The target is the Gag-pol polyprotein from Acer.

Target sequence: MSGNGGNGGGHEGASSTRPPLLTGLNYSQWKGKMESYICQIHDRAWMAVEDGYDLPMMTPAGGGQDVLKPKAQWNAQEFEASKWNRKAMHAMDENQYKLIQNTQIAKVAWDILQVAHEGTEVVKESKLQVLQTQFELLRMGEDECFNDFEIKLMDIVNQSHQLGDPYSDRRVKQKIMRSPR

Starting minibinder: QSSDKNSRYKKHMAFIKVDGKPVPLIFLVRFDANGRAVEADLVNSNSQRIPATEAERKAGEALLKKLQ

The predicted pose of the binder on its target:
């Protein structure tokens, strides 16, 4: 049961923060947490995401279009900028998301995830709008018992909660008070 | 080197639709001394410039306008 090392019998939690996990429905929450996580690593890692990483480029000796500078010719600032881009990229790629697995540029990875999840955010907002309409229009039917009404009301409330727009207890109570004939 | 063009190069993403599905494209974008995006070259995953189709070229042009 006990291991052989520094974790002798303890549990993990103490070692470090981990990057937030992106799921299919938490992008808005994930975005803010990932920004905070990357800023915690270093502000320059976040700058690589927000402003983009400047690639080291040079003009070839014979002229023509600029090309990537060989790493052997990078100065200290170029190596440092590459390090911050790499750290930001590792934070986002910790769970090996397929959409960004071939991306080495943190800003590109960030933008890919945003575009992929913008449609999800639009669908989420549309669902919330429908739920809000259902909440406002819900009335107890002529032959409906209160338990059946409450099941329908709480289904709307719980769905809104799952989408991140919870109803307060006060607002739910007010709806119940106004539902009788 | 810093003084010659004062250019900065960053990668930016754009999309085109292929068979109704979005496909990401990566452009190497040159920013001039005033910070304006002035060129966008399609690149592969190794940052090498590759030929662009007309649709891909148009996506690069739209990207440059967006970055203004």
């Amino acid at each position: 049961m006990s291991g052989n090392g520094g974790n002798g019998g303890g549990h993990e939690g103490a070692s470090s923060t981990r990057p937030p996990l992106l799921t299919g429905l938490n992008y808005s929450q994930w975005k803010g947490k990932m920004e905070s996580y990357i800023c915690q690593i270093h502000d320059r890692a976040w700058m690589a995401v927000e402003d983009g990483y400047d690639l080291p480029m040079m003009t070839p000796a014979g002229g023509g279009q600029d090309v990537l500078k060989p790493k052997a010719q990078w100065n200290a600032q170029e190596f440092e900028a590459s390090k911050w881009n790499r750290k930001a990229m590792h934070a986002m790629d910790e769970n090996q998301y397929k959409l960004i697995q071939n991306t080495q540029i943190a800003k590109v990875a960030w933008d890919i995830l945003q575009v992929a999840h913008e449609g999800t955010e639009v669908v989420k907002e549309s669902k919330l709008q429908v739920l809000q309409t259902q909440f406002e229009l819900l009335r107890m039917g002529e032959d409906e018992c209160f338990n059946d009404f409450e099941i329908k009301l709480m289904d709307i409330v719980n769905q809104s909660h799952q989408l991140g727009d919870p109803y307060s207890d006060r607002r739910v109570k007010q709806k119940i008070m106004r539902s009788p004939r | 080197q810093s003084s010659d063009k004062n250019s900065r190069y960053k990668k930016h993403m754009a999309f085109i639709k292929v068979d109704g599905k979005p496909v990401p494209l990566i452009f190497l974008v040159r920013f001039d001394a005033n910070g304006r995006a002035v060129e966008a070259d399609l690149v592969n995953s190794n940052s090498q410039r590759i030929p662009a189709t007309e649709a891909e070229r148009k996506a690069g042009e739209a990207l440059l306008k967006k970055l203004q």

All the structures and binding effects that follow are computed, and none has been measured.

## Mutant 1: I26Q

We begin with I26Q, which is predicted to improve binding. Ile26, on the binder's second strand, only grazes the target's Val108. Glutamine rests against that valine and also hydrogen bonds to the backbone of target Asn102, while binder Asp41 picks up a hydrogen bond to target Gln65. The amide probably helps by reaching a polar partner that isoleucine cannot use. This mutant becomes the current lead.

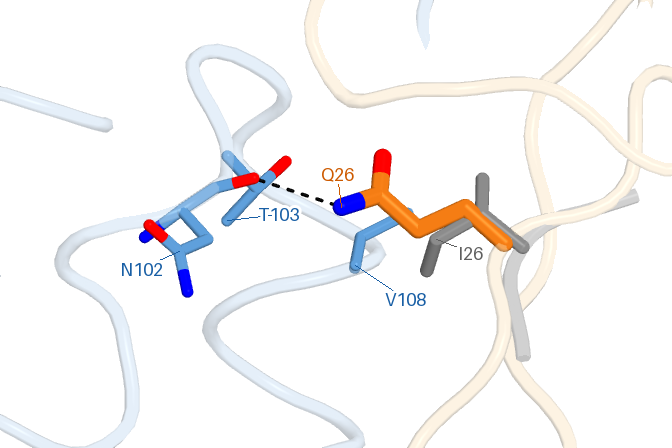
I26Q, with the old side chain in gray, the new one in orange, and target Asn102, Thr103 and Val108 in blue. Throughout, dashed lines are the polar contacts of just the one model drawn; the text counts only contacts that most of the models share.

## Mutant 2: D4S

D4S leaves predicted binding essentially unchanged. The binder's Asp4 sits in a loop with no lasting contact to the target, and serine merely brushes target Asp66. Little is lost or gained, so we keep the current lead.

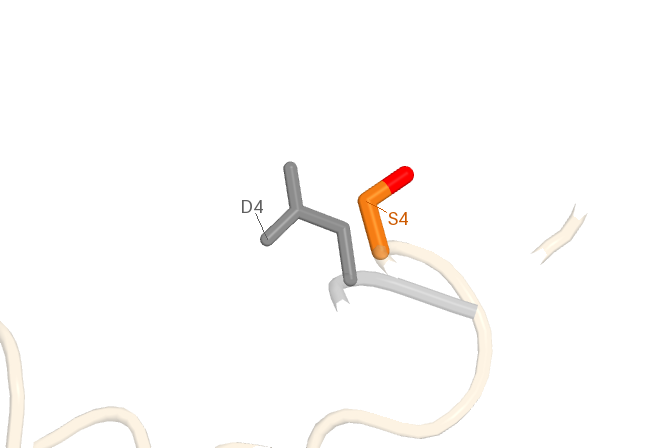
D4S, with no target residue near enough to draw.

## Mutant 3: L28A

L28A is predicted to impair binding severely. Leu28, on the binder's second strand, makes only glancing contact with target Leu55 and Met57, yet the alanine mutant cannot be placed reliably on the target. Such light contacts hardly explain the loss. Perhaps the leucine also supports the binder's own fold.

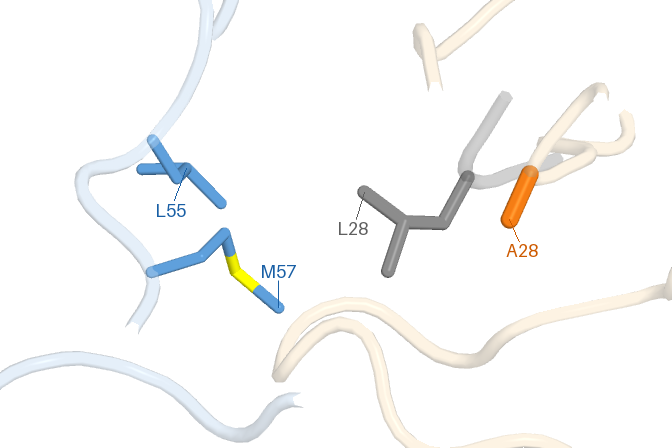
L28A beside target Leu55 and Met57.

## Mutant 4: Y9A

With Y9A, predicted binding is greatly impaired. Tyr9, on the binder's first strand, forms a backbone-to-backbone hydrogen bond with target Leu55, lies against target Met57 and Asp66, and hydrogen bonds to that aspartate. With alanine, no dependable complex emerges. Alanine could still make the backbone bond, which suggests that the tyrosine side chain is needed to hold this strand in place.

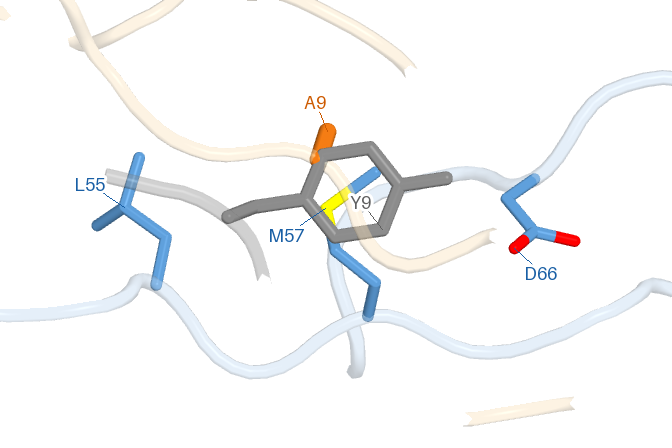
Y9A with target Leu55, Met57 and Asp66.

## Mutant 5: R8N

Next is R8N, and the prediction is that it sharply impairs binding. The binder's Arg8, on the first strand, leans on target Asp54 and forms a salt bridge with it. Asparagine is shorter and neutral, and the mutant's position on the target becomes uncertain. The missing charge and reach are the likely causes.

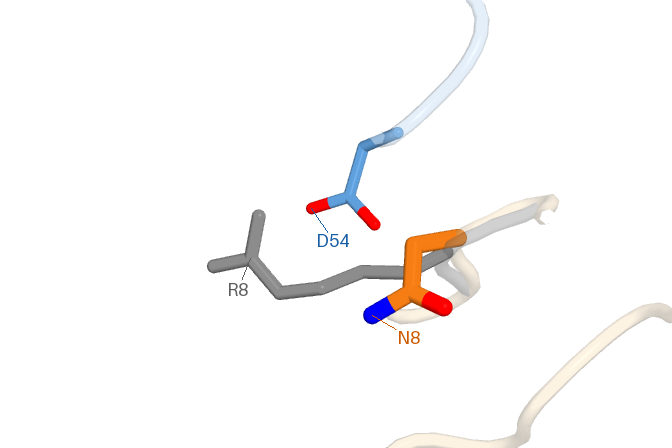
R8N next to target Asp54.

## Mutant 6: S47F

S47F is predicted to impair binding. Ser47, in a binder loop, touches target Leu68, and phenylalanine extends that contact to target Leu55 and Ile105. The binder's Tyr9, Lys11 and Leu28 gain packing too.

However, binder Lys10 loses its salt bridge to target Asp54, binder Lys11 leaves target Leu55, and binder Gln26 loses its hydrogen bond to target Asn102. The bulky ring seems to shift the interface, at a cost that the added hydrophobic contact does not repay.

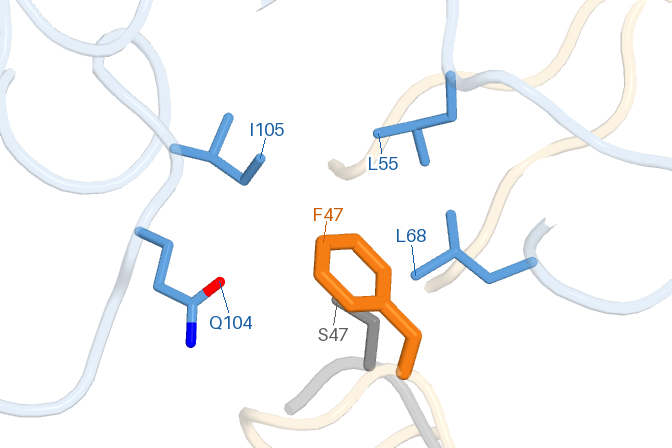
S47F among target Leu55, Leu68, Gln104 and Ile105.

## Mutant 7: Y9M

Y9M is expected to impair binding by a wide margin. Methionine is sizeable and hydrophobic, but it has neither tyrosine's flat ring to lay against target Met57 and Asp66 nor its hydroxyl. As with alanine, the binder finds no convincing placement, so hydrophobic bulk alone appears insufficient here.

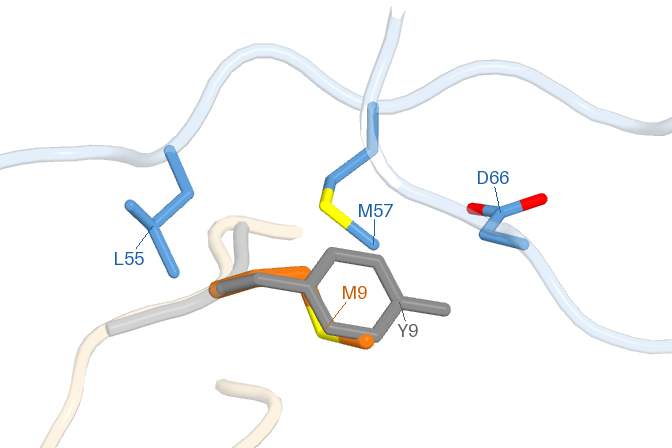
Y9M with target Leu55, Met57 and Asp66.

## Mutant 8: K10I

For K10I, the prediction is impaired binding. Lys10, on the binder's first strand, hydrogen bonds to the backbone of target Asp51, lies along target Gly52 and Asp54, and forms a salt bridge with the latter. Isoleucine keeps only the contact with Gly52. The backbone of binder Tyr9 gains a hydrogen bond to target Asp54, apparently too little to replace what the charged amine supplies.

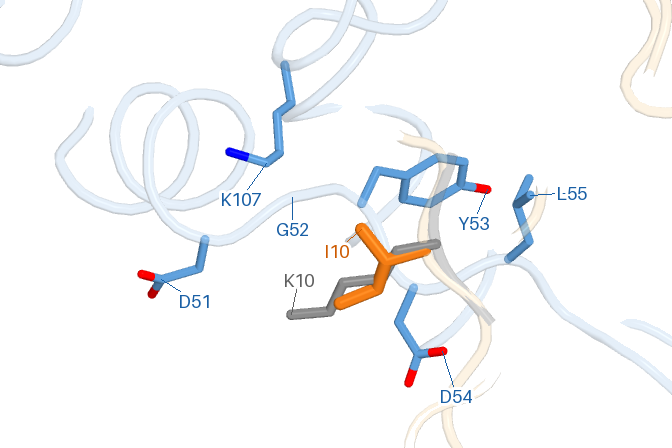
K10I beside target Asp51 through Leu55 and Lys107.

## Mutant 9: R49N

R49N is predicted to impair binding heavily. From a binder loop, Arg49 rests on target Gln65 and hydrogen bonds to the backbone of target Asp66. Asparagine makes no persistent contact, and the binder sits differently on the target. The shorter side chain probably cannot span the gap to this target loop.

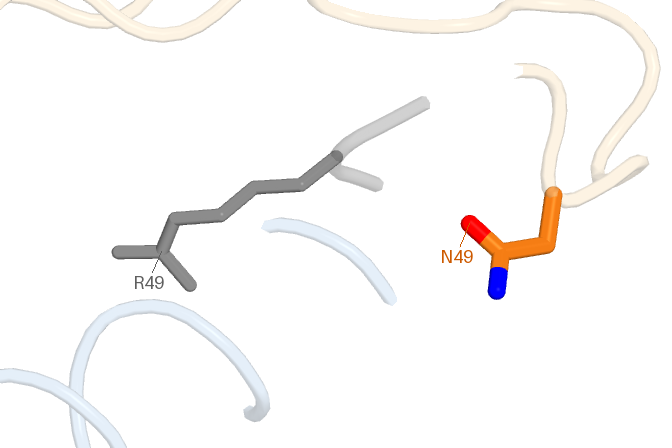
R49N, with the old binder laid onto the new pose and no target residue near enough to draw.

## Mutant 10: R49H

R49H also brings a large predicted impairment. Histidine keeps both the contact with target Gln65 and the hydrogen bond to the backbone of target Asp66, so the local contacts do not explain the result.

Elsewhere, binder Gln26 loses its bond to target Asn102, and binder Ser47 parts from target Leu68. Binder Lys11 trades target Leu55 for Val108, and binder Leu28 settles against target Met57. One possibility is that reaching the same partners with a shorter side chain pulls the rest of the interface out of line.

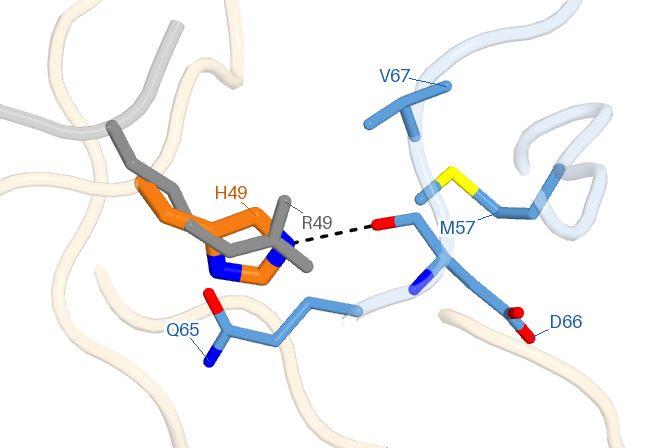
R49H with target Met57, Gln65, Asp66 and Val67.

## Mutant 11: K10E

K10E is predicted to impair binding drastically. Where the binder's lysine pairs with target Asp54 and bonds to the backbone of target Asp51, glutamate brings a negative charge to an already acidic patch. No reliable complex is predicted, and repulsion plausibly adds to the loss already seen with isoleucine.

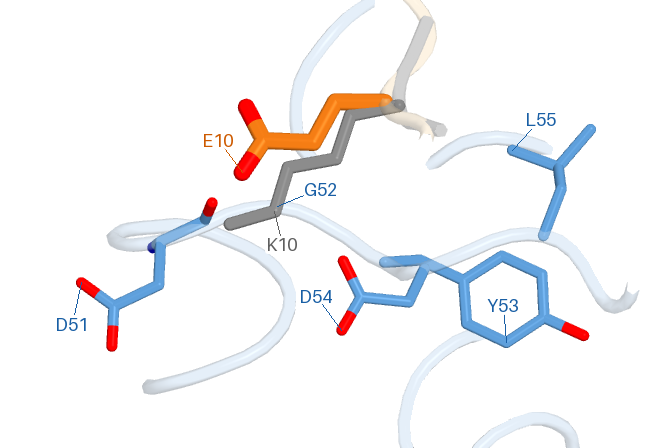
K10E laid onto the earlier design's pose, with target Asp51 through Leu55.

## Mutant 12: R49Q

Predicted binding is badly impaired by R49Q. Glutamine could in principle donate a hydrogen bond to the backbone of target Asp66, as arginine does, but this mutant has no well-defined position on the target. Together with asparagine and histidine, it suggests that binder position 49 needs arginine's length, its positive charge, or both.

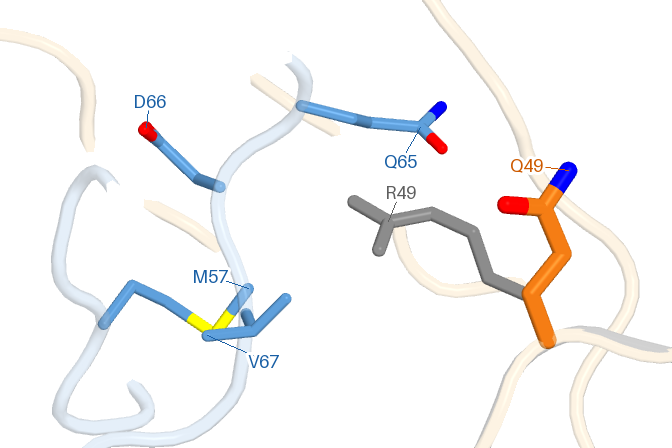
R49Q laid onto the earlier design's pose, with target Met57, Gln65, Asp66 and Val67.

## Mutant 13: K10F

Now K10F, which is expected to impair binding severely. An aromatic ring can make neither lysine's salt bridge to target Asp54 nor its hydrogen bond to target Asp51, and the binder's placement becomes unreliable. It fares worse than isoleucine, perhaps because the larger ring is harder to accommodate. The current lead still carries only I26Q.

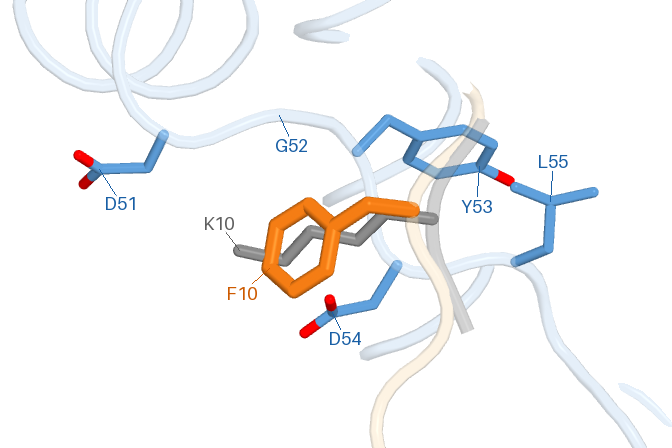
K10F laid onto the earlier design's pose, with target Asp51 through Leu55.

## Mutant 14: K11V

K11V is predicted to improve binding. Lys11, on the binder's first strand, lies against the hydrophobic target residues Leu55 and Ile105. Valine keeps both and adds target Val108. Elsewhere, binder Pro24 meets target Ile112, and binder Gln26 and Asn46 gain hydrogen bonds to target Thr103 and Gln104, respectively.

Neighbouring side chains on a strand point in opposite directions, so positions 10 and 11 can face very different chemistry. Valine, being nonpolar and well suited to strands, probably fits this oily patch better than a charged residue does. K11V joins I26Q in the current lead.

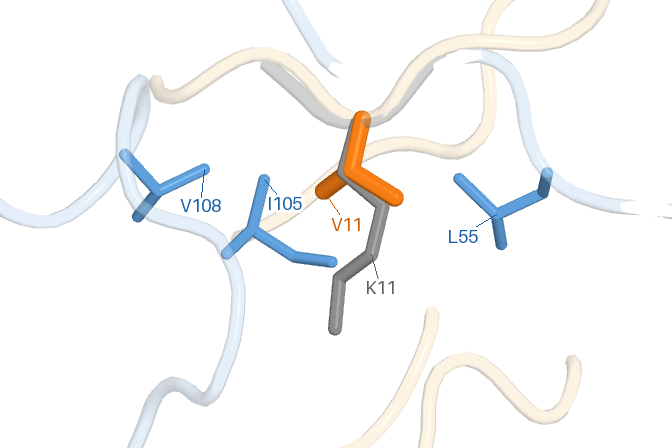
K11V against target Leu55, Ile105 and Val108.

## Mutant 15: M13A

With M13A, predicted binding improves. Met13, on the binder's first strand, contacts Val108, Asp111 and Ile112 on a target helix, and alanine retains only Val108. In exchange, binder Phe15 reaches target Ile112 and binder Pro22 reaches target Val115. The smaller side chain may let the binder's strands settle closer to the helix. We carry M13A forward as well.

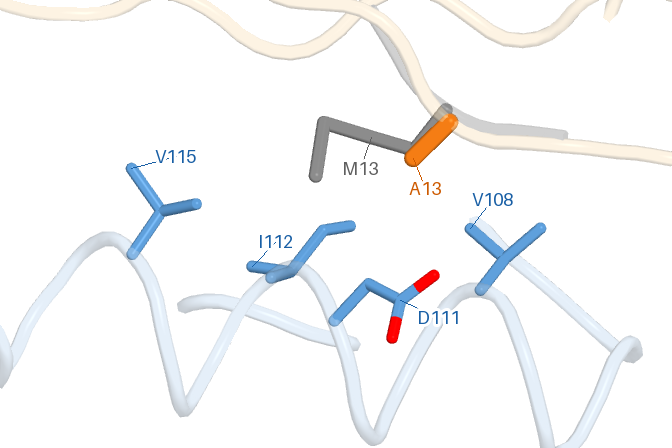
M13A with target Val108, Asp111, Ile112 and Val115.

## Mutant 16: Q26E

Q26E is predicted to impair binding greatly. In the current lead, Gln26 hydrogen bonds to target Thr103 and the backbone of target Asn102, and nestles against target Thr103 and Val108. Glutamate holds none of these contacts. Binder Val11 also loses target Val108, and binder Ser45 loses target Asn102.

The two side chains are nearly the same shape, so the likely cause is the exchange of a neutral hydrogen bond donor for a charged group that only accepts. Glutamine stays.

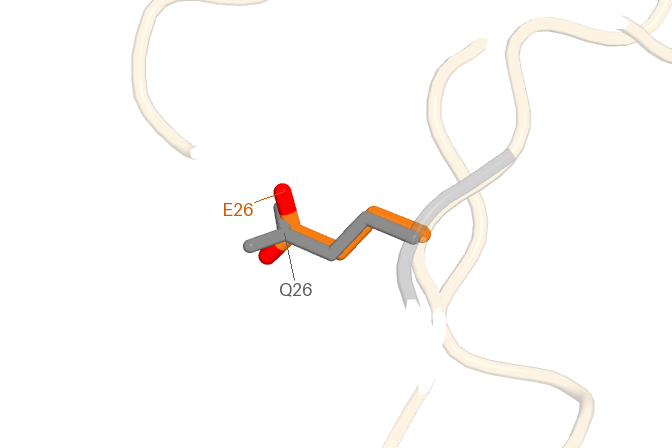
Q26E, with the old binder laid onto the new pose and no target residue near enough to draw.

## Mutant 17: K5R

K5R makes no appreciable difference to predicted binding. Neither lysine nor arginine at this binder loop position keeps a contact with the target, and the charge is the same. The mutation is not carried forward.

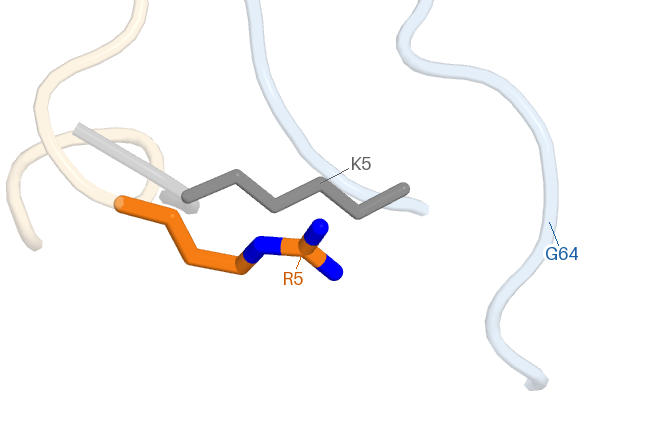
K5R near target Gly64.

## What this target wants

The best design of the series combines I26Q, K11V and M13A. It is predicted to bind far better than the start, with a confidently modelled interface.

Final sequence: QSSDKNSRYKVHAAFIKVDGKPVPLQFLVRFDANGRAVEADLVNSNSQRIPATEAERKAGEALLKKLQ

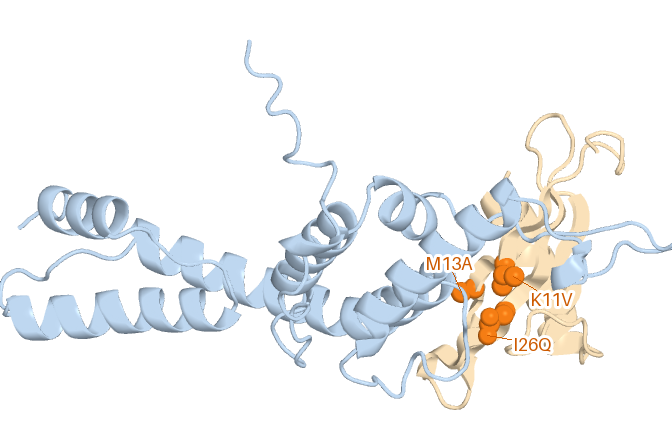
The final complex, with the target in pale blue, the binder in pale orange, and the side chains changed by I26Q, K11V and M13A as orange spheres.

The predictions favor a binder whose first strand carries much of the interface. They call for positive side chains, Arg8 and Lys10, at the target's Asp54, with Tyr9 between them offering a backbone hydrogen bond, a ring and a hydroxyl to the target loop. Further along, they prefer compact nonpolar residues: valine at binder position 11 against target Leu55, Ile105 and Val108, and alanine at 13 beside the target helix.

Beyond that strand, they favor a neutral amide at binder position 26 for target Asn102 and Thr103, leucine over alanine at 28, and arginine at 49 to reach target Gln65 and Asp66. Binder positions 4 and 5 are indifferent to the mutations tried.

They argue against acidic residues at binder positions 10 and 26, nonpolar replacements for Lys10, a bulky ring at 47, and smaller side chains at 8, 9, 28 or 49. Extra contact at one position is favored only when the rest of the interface can keep its hydrogen bonds and salt bridges.